Scientist: The target is a DUF4440 domain-containing protein from Alphaproteobacteria, possibly just one domain of it: MTSVQTPEDMSPALAAAFNARDLDAMAALYEDEAVLIDEAGAKHQGIAAIKSALKDMLESGGVMTSSARLAVIVGDIALSGADWWLDPGDGGETLEGRSLEVLRRQSDGSWRYLIDCPSGFDKG

The starting binder is this nanobody: QVQLVESGGGLVQAGGSLRLSCAASGSISDASQAGWYRQAPGKQRELVAAILKSGTTYYADSVKGRFTLSRDNAKNTVYLQMNSLKPEDTAVYYCNVLIGGLYWGQGTQVTVSS

Computed backbone of the complex, before any changes:
Amino acid sequence: MTSVQTPEDMSPALAAAFNARDLDAMAALYEDEAVLIDEAGAKHQGIAAIKSALKDMLESGGVMTSSARLAVIVGDIALSGADWWLDPGDGGETLEGRSLEVLRRQSDGSWRYLIDCPSGFDKG
Amino acid sequence: QVQLVESGGGLVQAGGSLRLSCAASGSISDASQAGWYRQAPGKQRELVAAILKSGTTYYADSVKGRFTLSRDNAKNTVYLQMNSLKPEDTAVYYCNVLIGGLYWGQGTQVTVSS
């Protein structure tokens, strides 16, 4: 999988890795100390917890597509967000959501998740 | 509003090549994403290759180096060149395009015999 060179490509890159069922590629998009906030509002801190949460996402299946909606860069930090769609593939209804994430520029110029909130801050 | 029709599938022996085409009923030059997916019996639909509006491409590890995605905006067509085909590439192949909305084709069967 390709490293992310601009914040606008982050959500599509995660979706591509999800659709390829490539857990390692998904995890590589996160910093080791990143936080993933799941749909229930639970925090998964650190790459081990994040990989476990991502594995559960992969097992639920489907095809994810996303389109960048927002990217605001200040220095090495970006606030980013995307509209995403999940087609379950079993004839069920397409799920939709709007992510919000904080990204950090790495020393090689690529970007990684620092904070990832796939469902934004929807009420629980 | 956009219809996608895949073609180019068929039966081929292992080691062979096929070129899939995905013809769109309208312009895809402003599409934010176009891609190819596949689904084998009893398995989940999975990404094969995708290209973003930025030109960034993604390939599944299982096809990298063997498959090449391309887009011809003048013909409103997305292609998948499949080389060095293996029996495990057997699947129904679907294209999709994200342009204002998400559109899927109906699929084309690829069968690779050993």

How does it sit on the target?

Colleague: The prediction cannot place it reliably. Every structure and outcome here is a model's view of the interface, with nothing measured in a lab. Residues are numbered sequentially along each chain, without an antibody numbering scheme. Each design makes swaps in the incumbent, the best binder so far, and is compared with it.

Scientist: What does L52I, in CDR2, do?

Colleague: The predicted effect is negative, so the starting design stays. Isoleucine moves the side chain's branch closer to the backbone, but neither version settles on the target, so contacts cannot explain the difference.

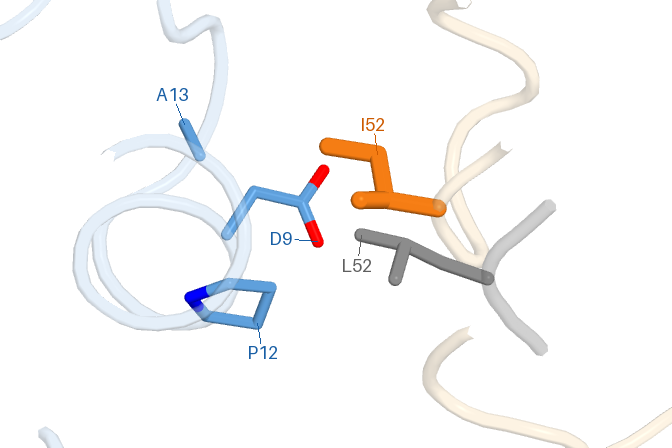
L52I near target Asp9, Pro12 and Ala13, with the old side chain gray, the new one orange and target residues blue. Each close-up shows one of several predicted models, with close polar atoms joined by dashes; the text follows the consensus of the predictions, so the two can differ.

Scientist: And S32E, in CDR1?

Colleague: The predicted effect is strongly positive, and this becomes the incumbent. The binder now has a defined pose, with Glu32 hydrogen bonding to Ser67 on a target strand and forming a salt bridge with target Arg69. Glutamate's reach and charge probably supply an anchor that serine could not.

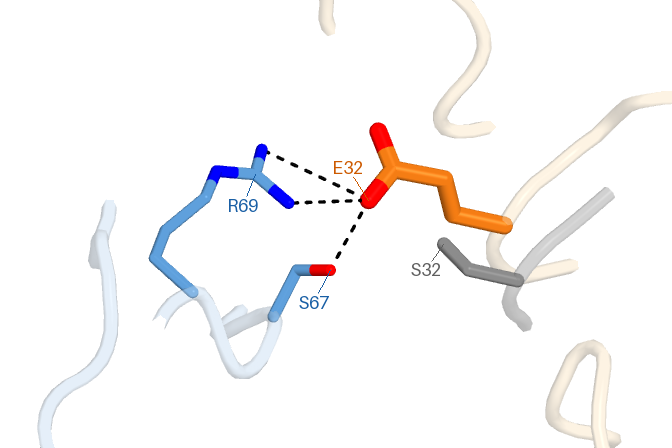
S32E beside target Ser67 and Arg69.

Scientist: What about Y58F, in CDR2?

Colleague: It has a large positive predicted effect and is carried forward. Tyr58 lay against target Thr2, Ala13 and Ala16; Phe58 keeps those and adds Pro12. Losing the hydroxyl plausibly suits this largely nonpolar helix face. Framework residues Tyr37 and Gln44 also gain hydrogen bonds, to target Asn19 and the Gly62 backbone respectively.

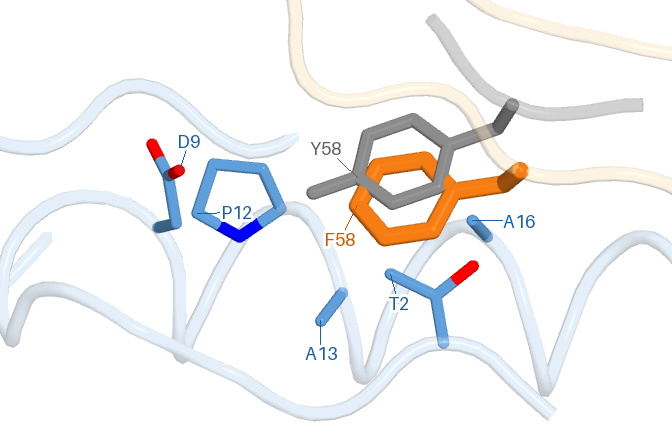
Y58F with target Thr2, Asp9, Pro12, Ala13 and Ala16.

Scientist: How does E32D fare?

Colleague: Its predicted effect is negative, and Glu32 stays. Asp32 still hydrogen bonds to target Ser67, but binder Gln44 loses its bond to target Gly62. The shorter acid may need a small repositioning that costs contact elsewhere.

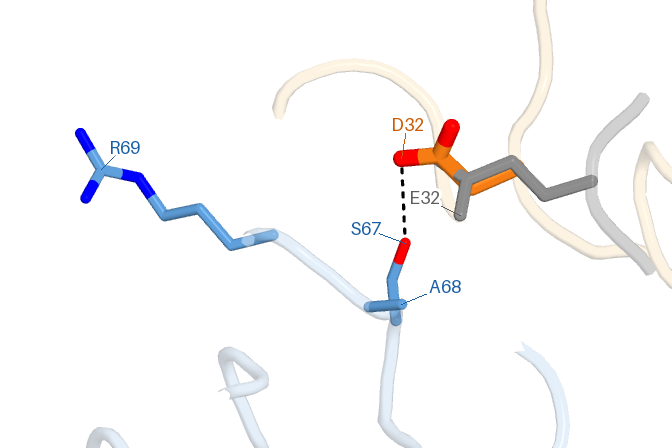
E32D beside target Ser67, Ala68 and Arg69.

Scientist: What happens with Y59R, in CDR2?

Colleague: The effect is predicted to be negative, so it is dropped. Either side chain only grazes target Met1, which explains little. Elsewhere, though, the binder loses hydrogen bonds to target Asp9, Asn19 and Gly62, suggesting an indirect effect on the pose.

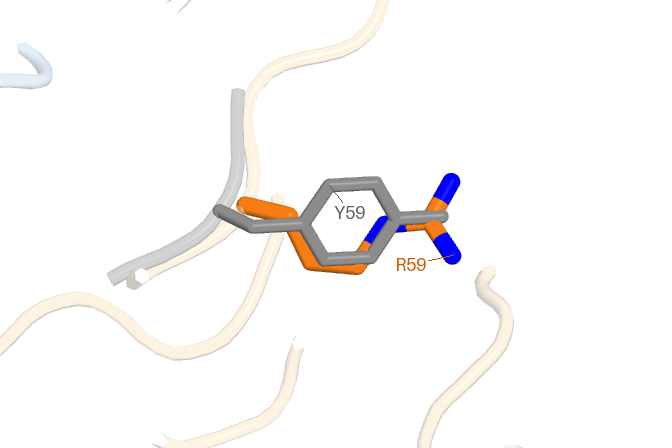
Y59R, with no target residue near enough to draw.

Scientist: Take L52M, T57N and F58W together, all in CDR2.

Colleague: Their predicted effect is strongly negative, and none is kept. Met52 retains target Pro12 but loses Asp9, and Asn57 lacks the backbone hydrogen bond Thr57 made to target Thr2. Trp58 leaves Thr2, Pro12 and Ala13 to lie against Ala16 and Ala20. No single swap can be blamed.

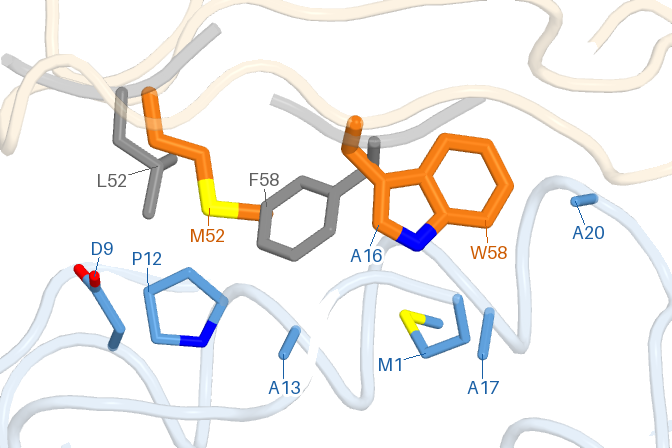
F58W and L52M with target Met1, Asp9, Pro12, Ala13, Ala16, Ala17 and Ala20.

Scientist: What of L98Y, in CDR3?

Colleague: The predicted effect is negative; Leu98 remains. Tyrosine keeps leucine's contact with target Thr65 and adds Trp85, but hydrogen bonds to target Thr2, Gly62 and Ser66 disappear. The bulkier ring may nudge the binder out of position.

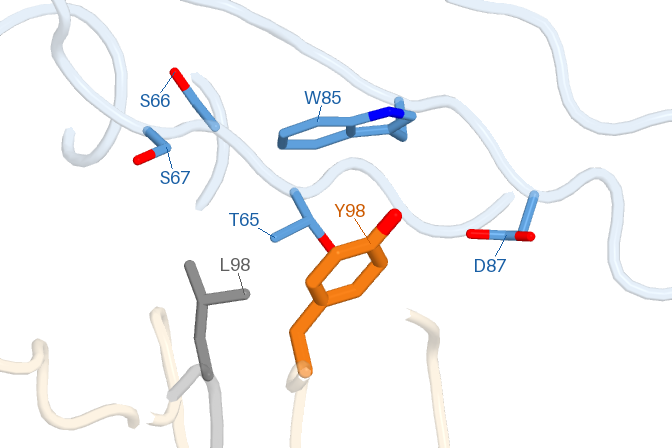
L98Y with target Thr65, Ser66, Ser67, Trp85 and Asp87.

Scientist: And E32S, restoring the original residue?

Colleague: That has a large negative predicted effect, so glutamate stays. Ser32 only brushes target Ser67, and the hydrogen bond is gone. This supports the idea that the position needs enough reach to bond to the strand.

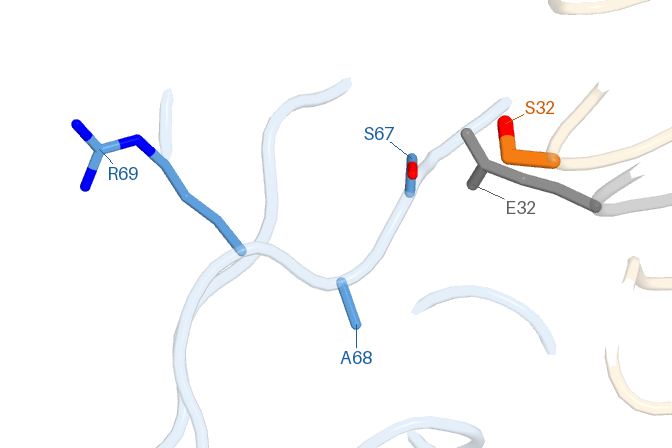
E32S beside target Ser67, Ala68 and Arg69.

Scientist: How about E32L with T56Y in CDR2 and L102D in CDR3?

Colleague: The predicted effect is about neutral, and the incumbent holds. Leu32 gives up the hydrogen bond to target Ser67, and Asp102 nearly loses leucine's contact with target Thr65. Tyr56 trades threonine's hydrogen bond to target Asp9 for packing against Thr2, Ser3, Val4 and Ala13. Gains and losses may cancel.

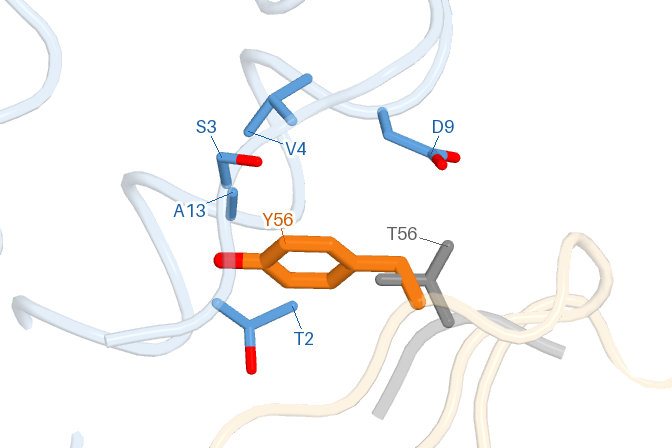
T56Y with target Thr2, Ser3, Val4, Asp9 and Ala13.

Scientist: What does L52W do?

Colleague: Its effect is negative in the prediction, so Leu52 is retained. Tryptophan keeps target Pro12 and reaches Ala13 and Ala16, but leaves Asp9. Binder Phe58 shifts along the helix, and hydrogen bonds to target Thr2 and Gly62 are lost. The double ring may be too bulky here.

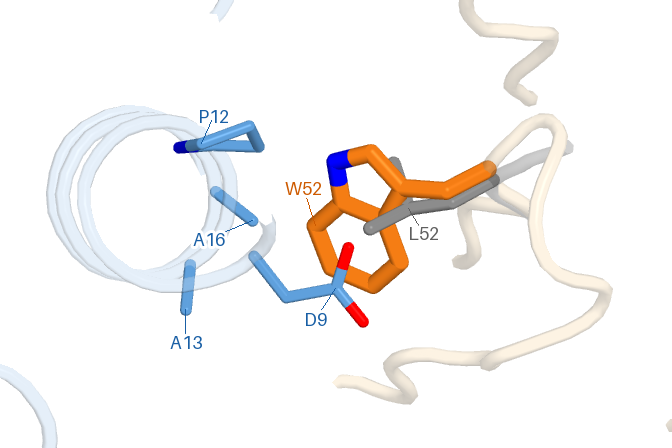
L52W with target Asp9, Pro12, Ala13 and Ala16.

Scientist: And E32L by itself?

Colleague: The predicted effect is negative, and it is set aside. Leucine cannot hydrogen bond to target Ser67 and hardly meets it. That suggests T56Y, L102D or both compensated for it in the combined design.

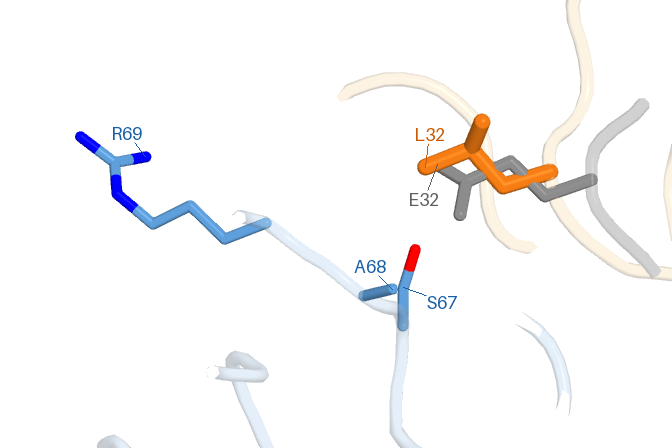
E32L beside target Ser67, Ala68 and Arg69.

Scientist: What about S54D and Y59D in CDR2, with L102R?

Colleague: A large negative effect is predicted, and all are discarded. The binder can no longer be placed reliably. Ser54 had hydrogen bonded to target Asp9, so an acid there might be repelled, but the swaps cannot be separated.

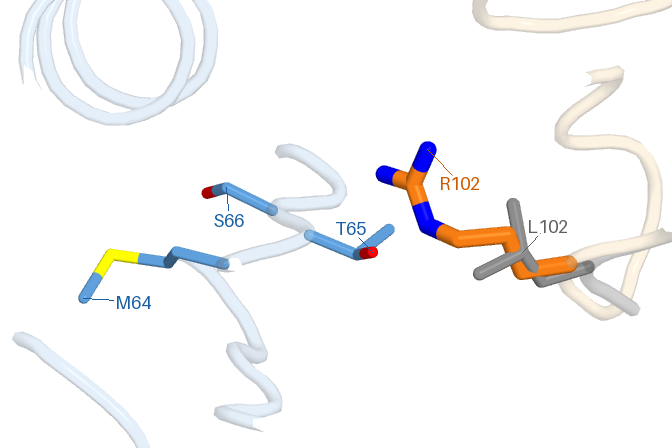
L102R, with the variant laid onto the earlier design's pose, near target Met64, Thr65 and Ser66.

Scientist: And L52V, F58D and Y59W?

Colleague: Their predicted effect is strongly negative, leaving the incumbent in place. Again no dependable pose emerges. Shrinking residue 52 and charging residue 58 plausibly removes the nonpolar cover over target Pro12, Ala13 and Ala16, though each swap's share is unknown.

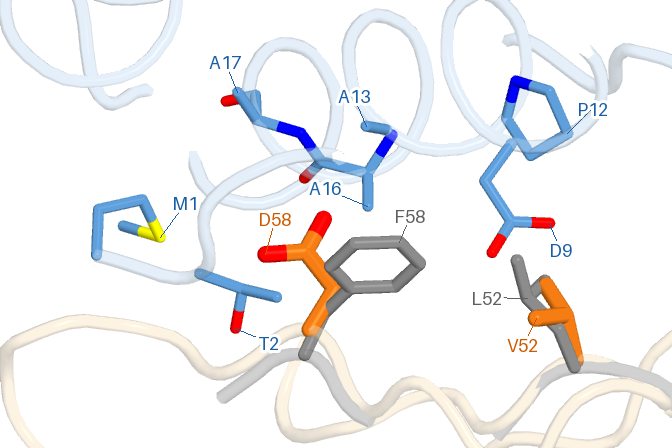
F58D and L52V, with the variant laid onto the earlier design's pose, near target Met1, Thr2, Asp9, Pro12, Ala13, Ala16 and Ala17.

Scientist: How do Q33E in CDR1, L52F and L102K fare together?

Colleague: The predicted effect is positive, and all three enter the incumbent. Phe52 keeps leucine's contacts with target Asp9 and Pro12 and adds Ala13 and Ala16, while binder Phe58 moves along to cover Ala16, Ala17 and Ala20. Lys102 rests against target Thr65, as leucine did. Glu33 loses glutamine's hydrogen bond to the target's Ser66 backbone. Broader helix coverage could explain the gain, but the credit belongs to the set.

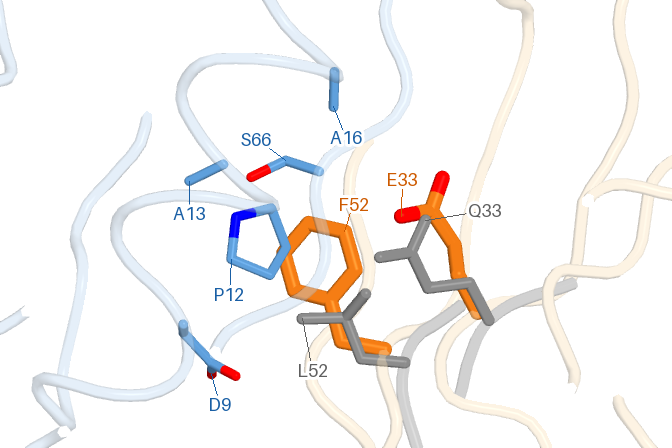
L52F and Q33E with target Asp9, Pro12, Ala13, Ala16 and Ser66.

Scientist: What happens with S54N?

Colleague: The predicted effect is large and negative, so Ser54 stays. Serine hydrogen bonded to target Asp9, whereas with asparagine the whole pose becomes uncertain. Asparagine can donate hydrogen bonds too, so serine's small size or hydroxyl geometry probably matters.

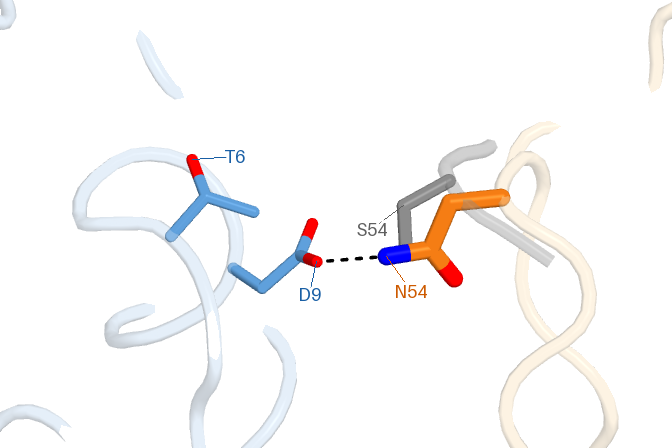
S54N near target Thr6 and Asp9.

Scientist: Consider F52L, F58V and K102S.

Colleague: Together they have a negative predicted effect and are not kept. On the target helix, Leu52 holds only Pro12 and Val58 only Ala16, while Ser102 scarcely reaches target Thr65. All three are smaller, so lost packing is a likely cause.

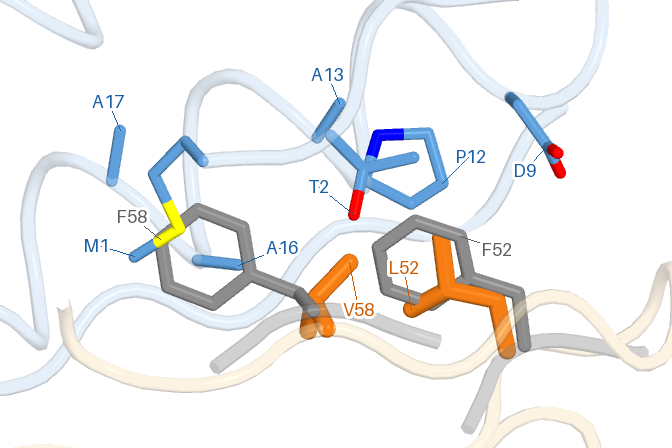
F52L and F58V with target Met1, Thr2, Asp9, Pro12, Ala13, Ala16 and Ala17.

Scientist: And K102R?

Colleague: The prediction shows a negative effect, so lysine remains. Where lysine simply lay against target Thr65, arginine hydrogen bonds to it and to the Met64 backbone, and touches Val63. But binder Glu32 loses its bond to target Ser67, and Phe52 loses target Asp9 and Ala13. The local gain seems to cost more elsewhere.

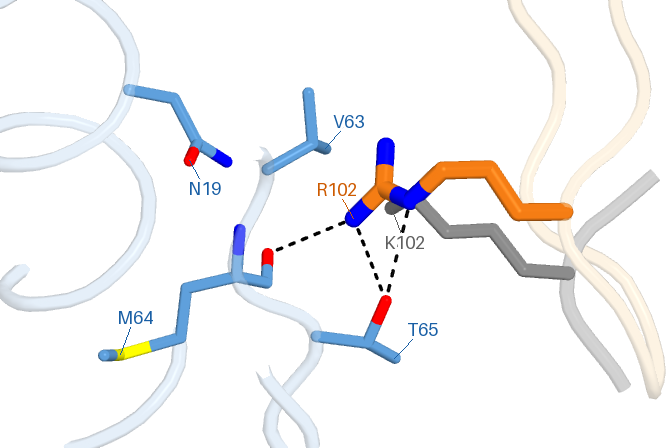
K102R with target Asn19, Val63, Met64 and Thr65.

Scientist: What does F52I do?

Colleague: Its predicted effect is strongly negative, and Phe52 is kept. Isoleucine retains target Asp9, Pro12 and Ala13 but loses Ala16, and the pose shifts. The binder's framework loses contacts with target Ala16, Asn19 and Arg21. The flat ring may seat the binder in a way that branched isoleucine cannot.

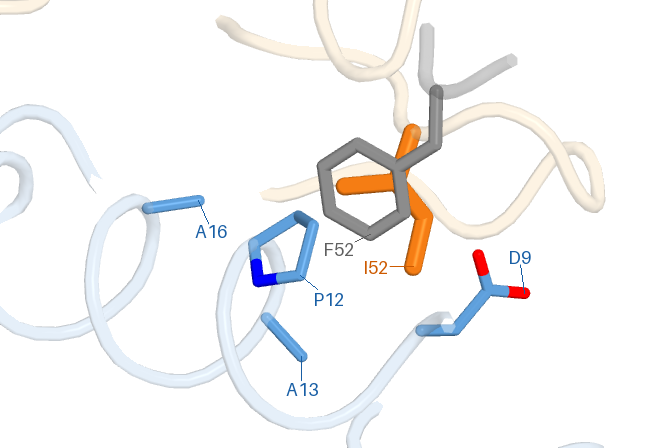
F52I with target Asp9, Pro12, Ala13 and Ala16.

Scientist: How about F58Q?

Colleague: The predicted effect is essentially neutral, so the incumbent stands. Gln58 keeps target Ala16 and exchanges Ala17 and Ala20 for Met1 and Thr2, hydrogen bonding to the Thr2 backbone. Those contacts apparently make up for the lost ring.

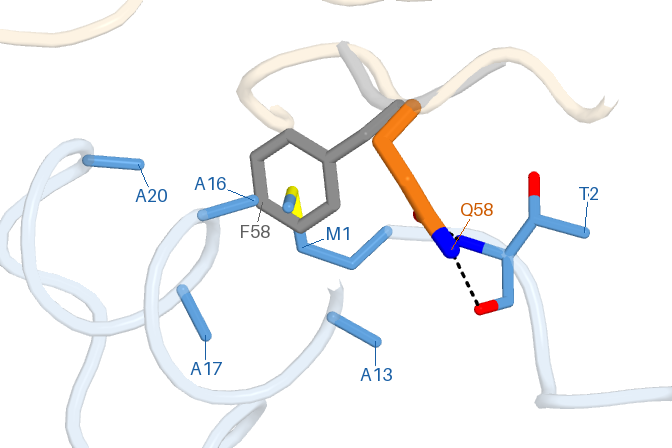
F58Q with target Met1, Thr2, Ala13, Ala16, Ala17 and Ala20.

Scientist: Which design is best overall?

Colleague: The one carrying S32E, Q33E, L52F, Y58F and L102K. It is predicted to be far better than the start and has a confidently modelled interface, though whether it really binds is unknown. Its sequence is: QVQLVESGGGLVQAGGSLRLSCAASGSISDAEEAGWYRQAPGKQRELVAAIFKSGTTFYADSVKGRFTLSRDNAKNTVYLQMNSLKPEDTAVYYCNVLIGGKYWGQGTQVTVSS

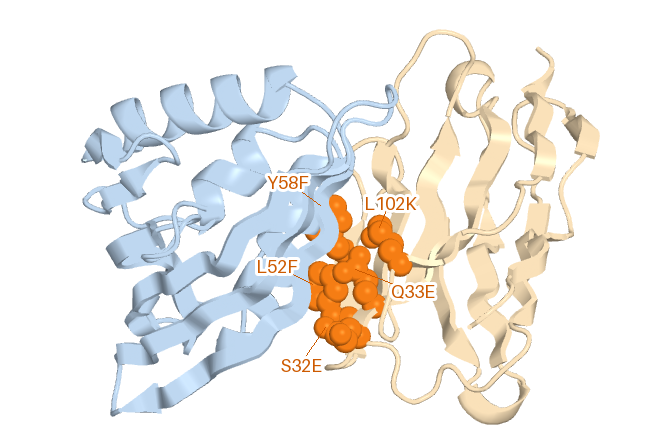
The whole final complex, with the target pale blue, the binder pale orange and side chains that differ from the start as orange spheres.

Scientist: So what does this target want from a binder?

Colleague: The predictions favor nonpolar cover over the target helix from Pro12 to Ala20, with polar anchors around it. On the binder, phenylalanine suits position 52. Position 58 prefers phenylalanine to tyrosine, although glutamine does about as well in the final background. Glutamate at 32 bonds to target Ser67, and serine at 54 bonds to target Asp9, alongside Thr56. Binder Leu98 and Lys102 rest against target Thr65, while framework residues Tyr37, Gln44, Arg45, Leu47 and Trp104 hold the region around target Asn19, Arg21, Gly62 and Val63.

The predictions disfavor shorter or nonpolar residues at 32, isoleucine or tryptophan at 52, asparagine at 54 and arginine at 59. They also disfavor tyrosine at 98 and arginine at 102, which add local contacts while established ones are lost elsewhere.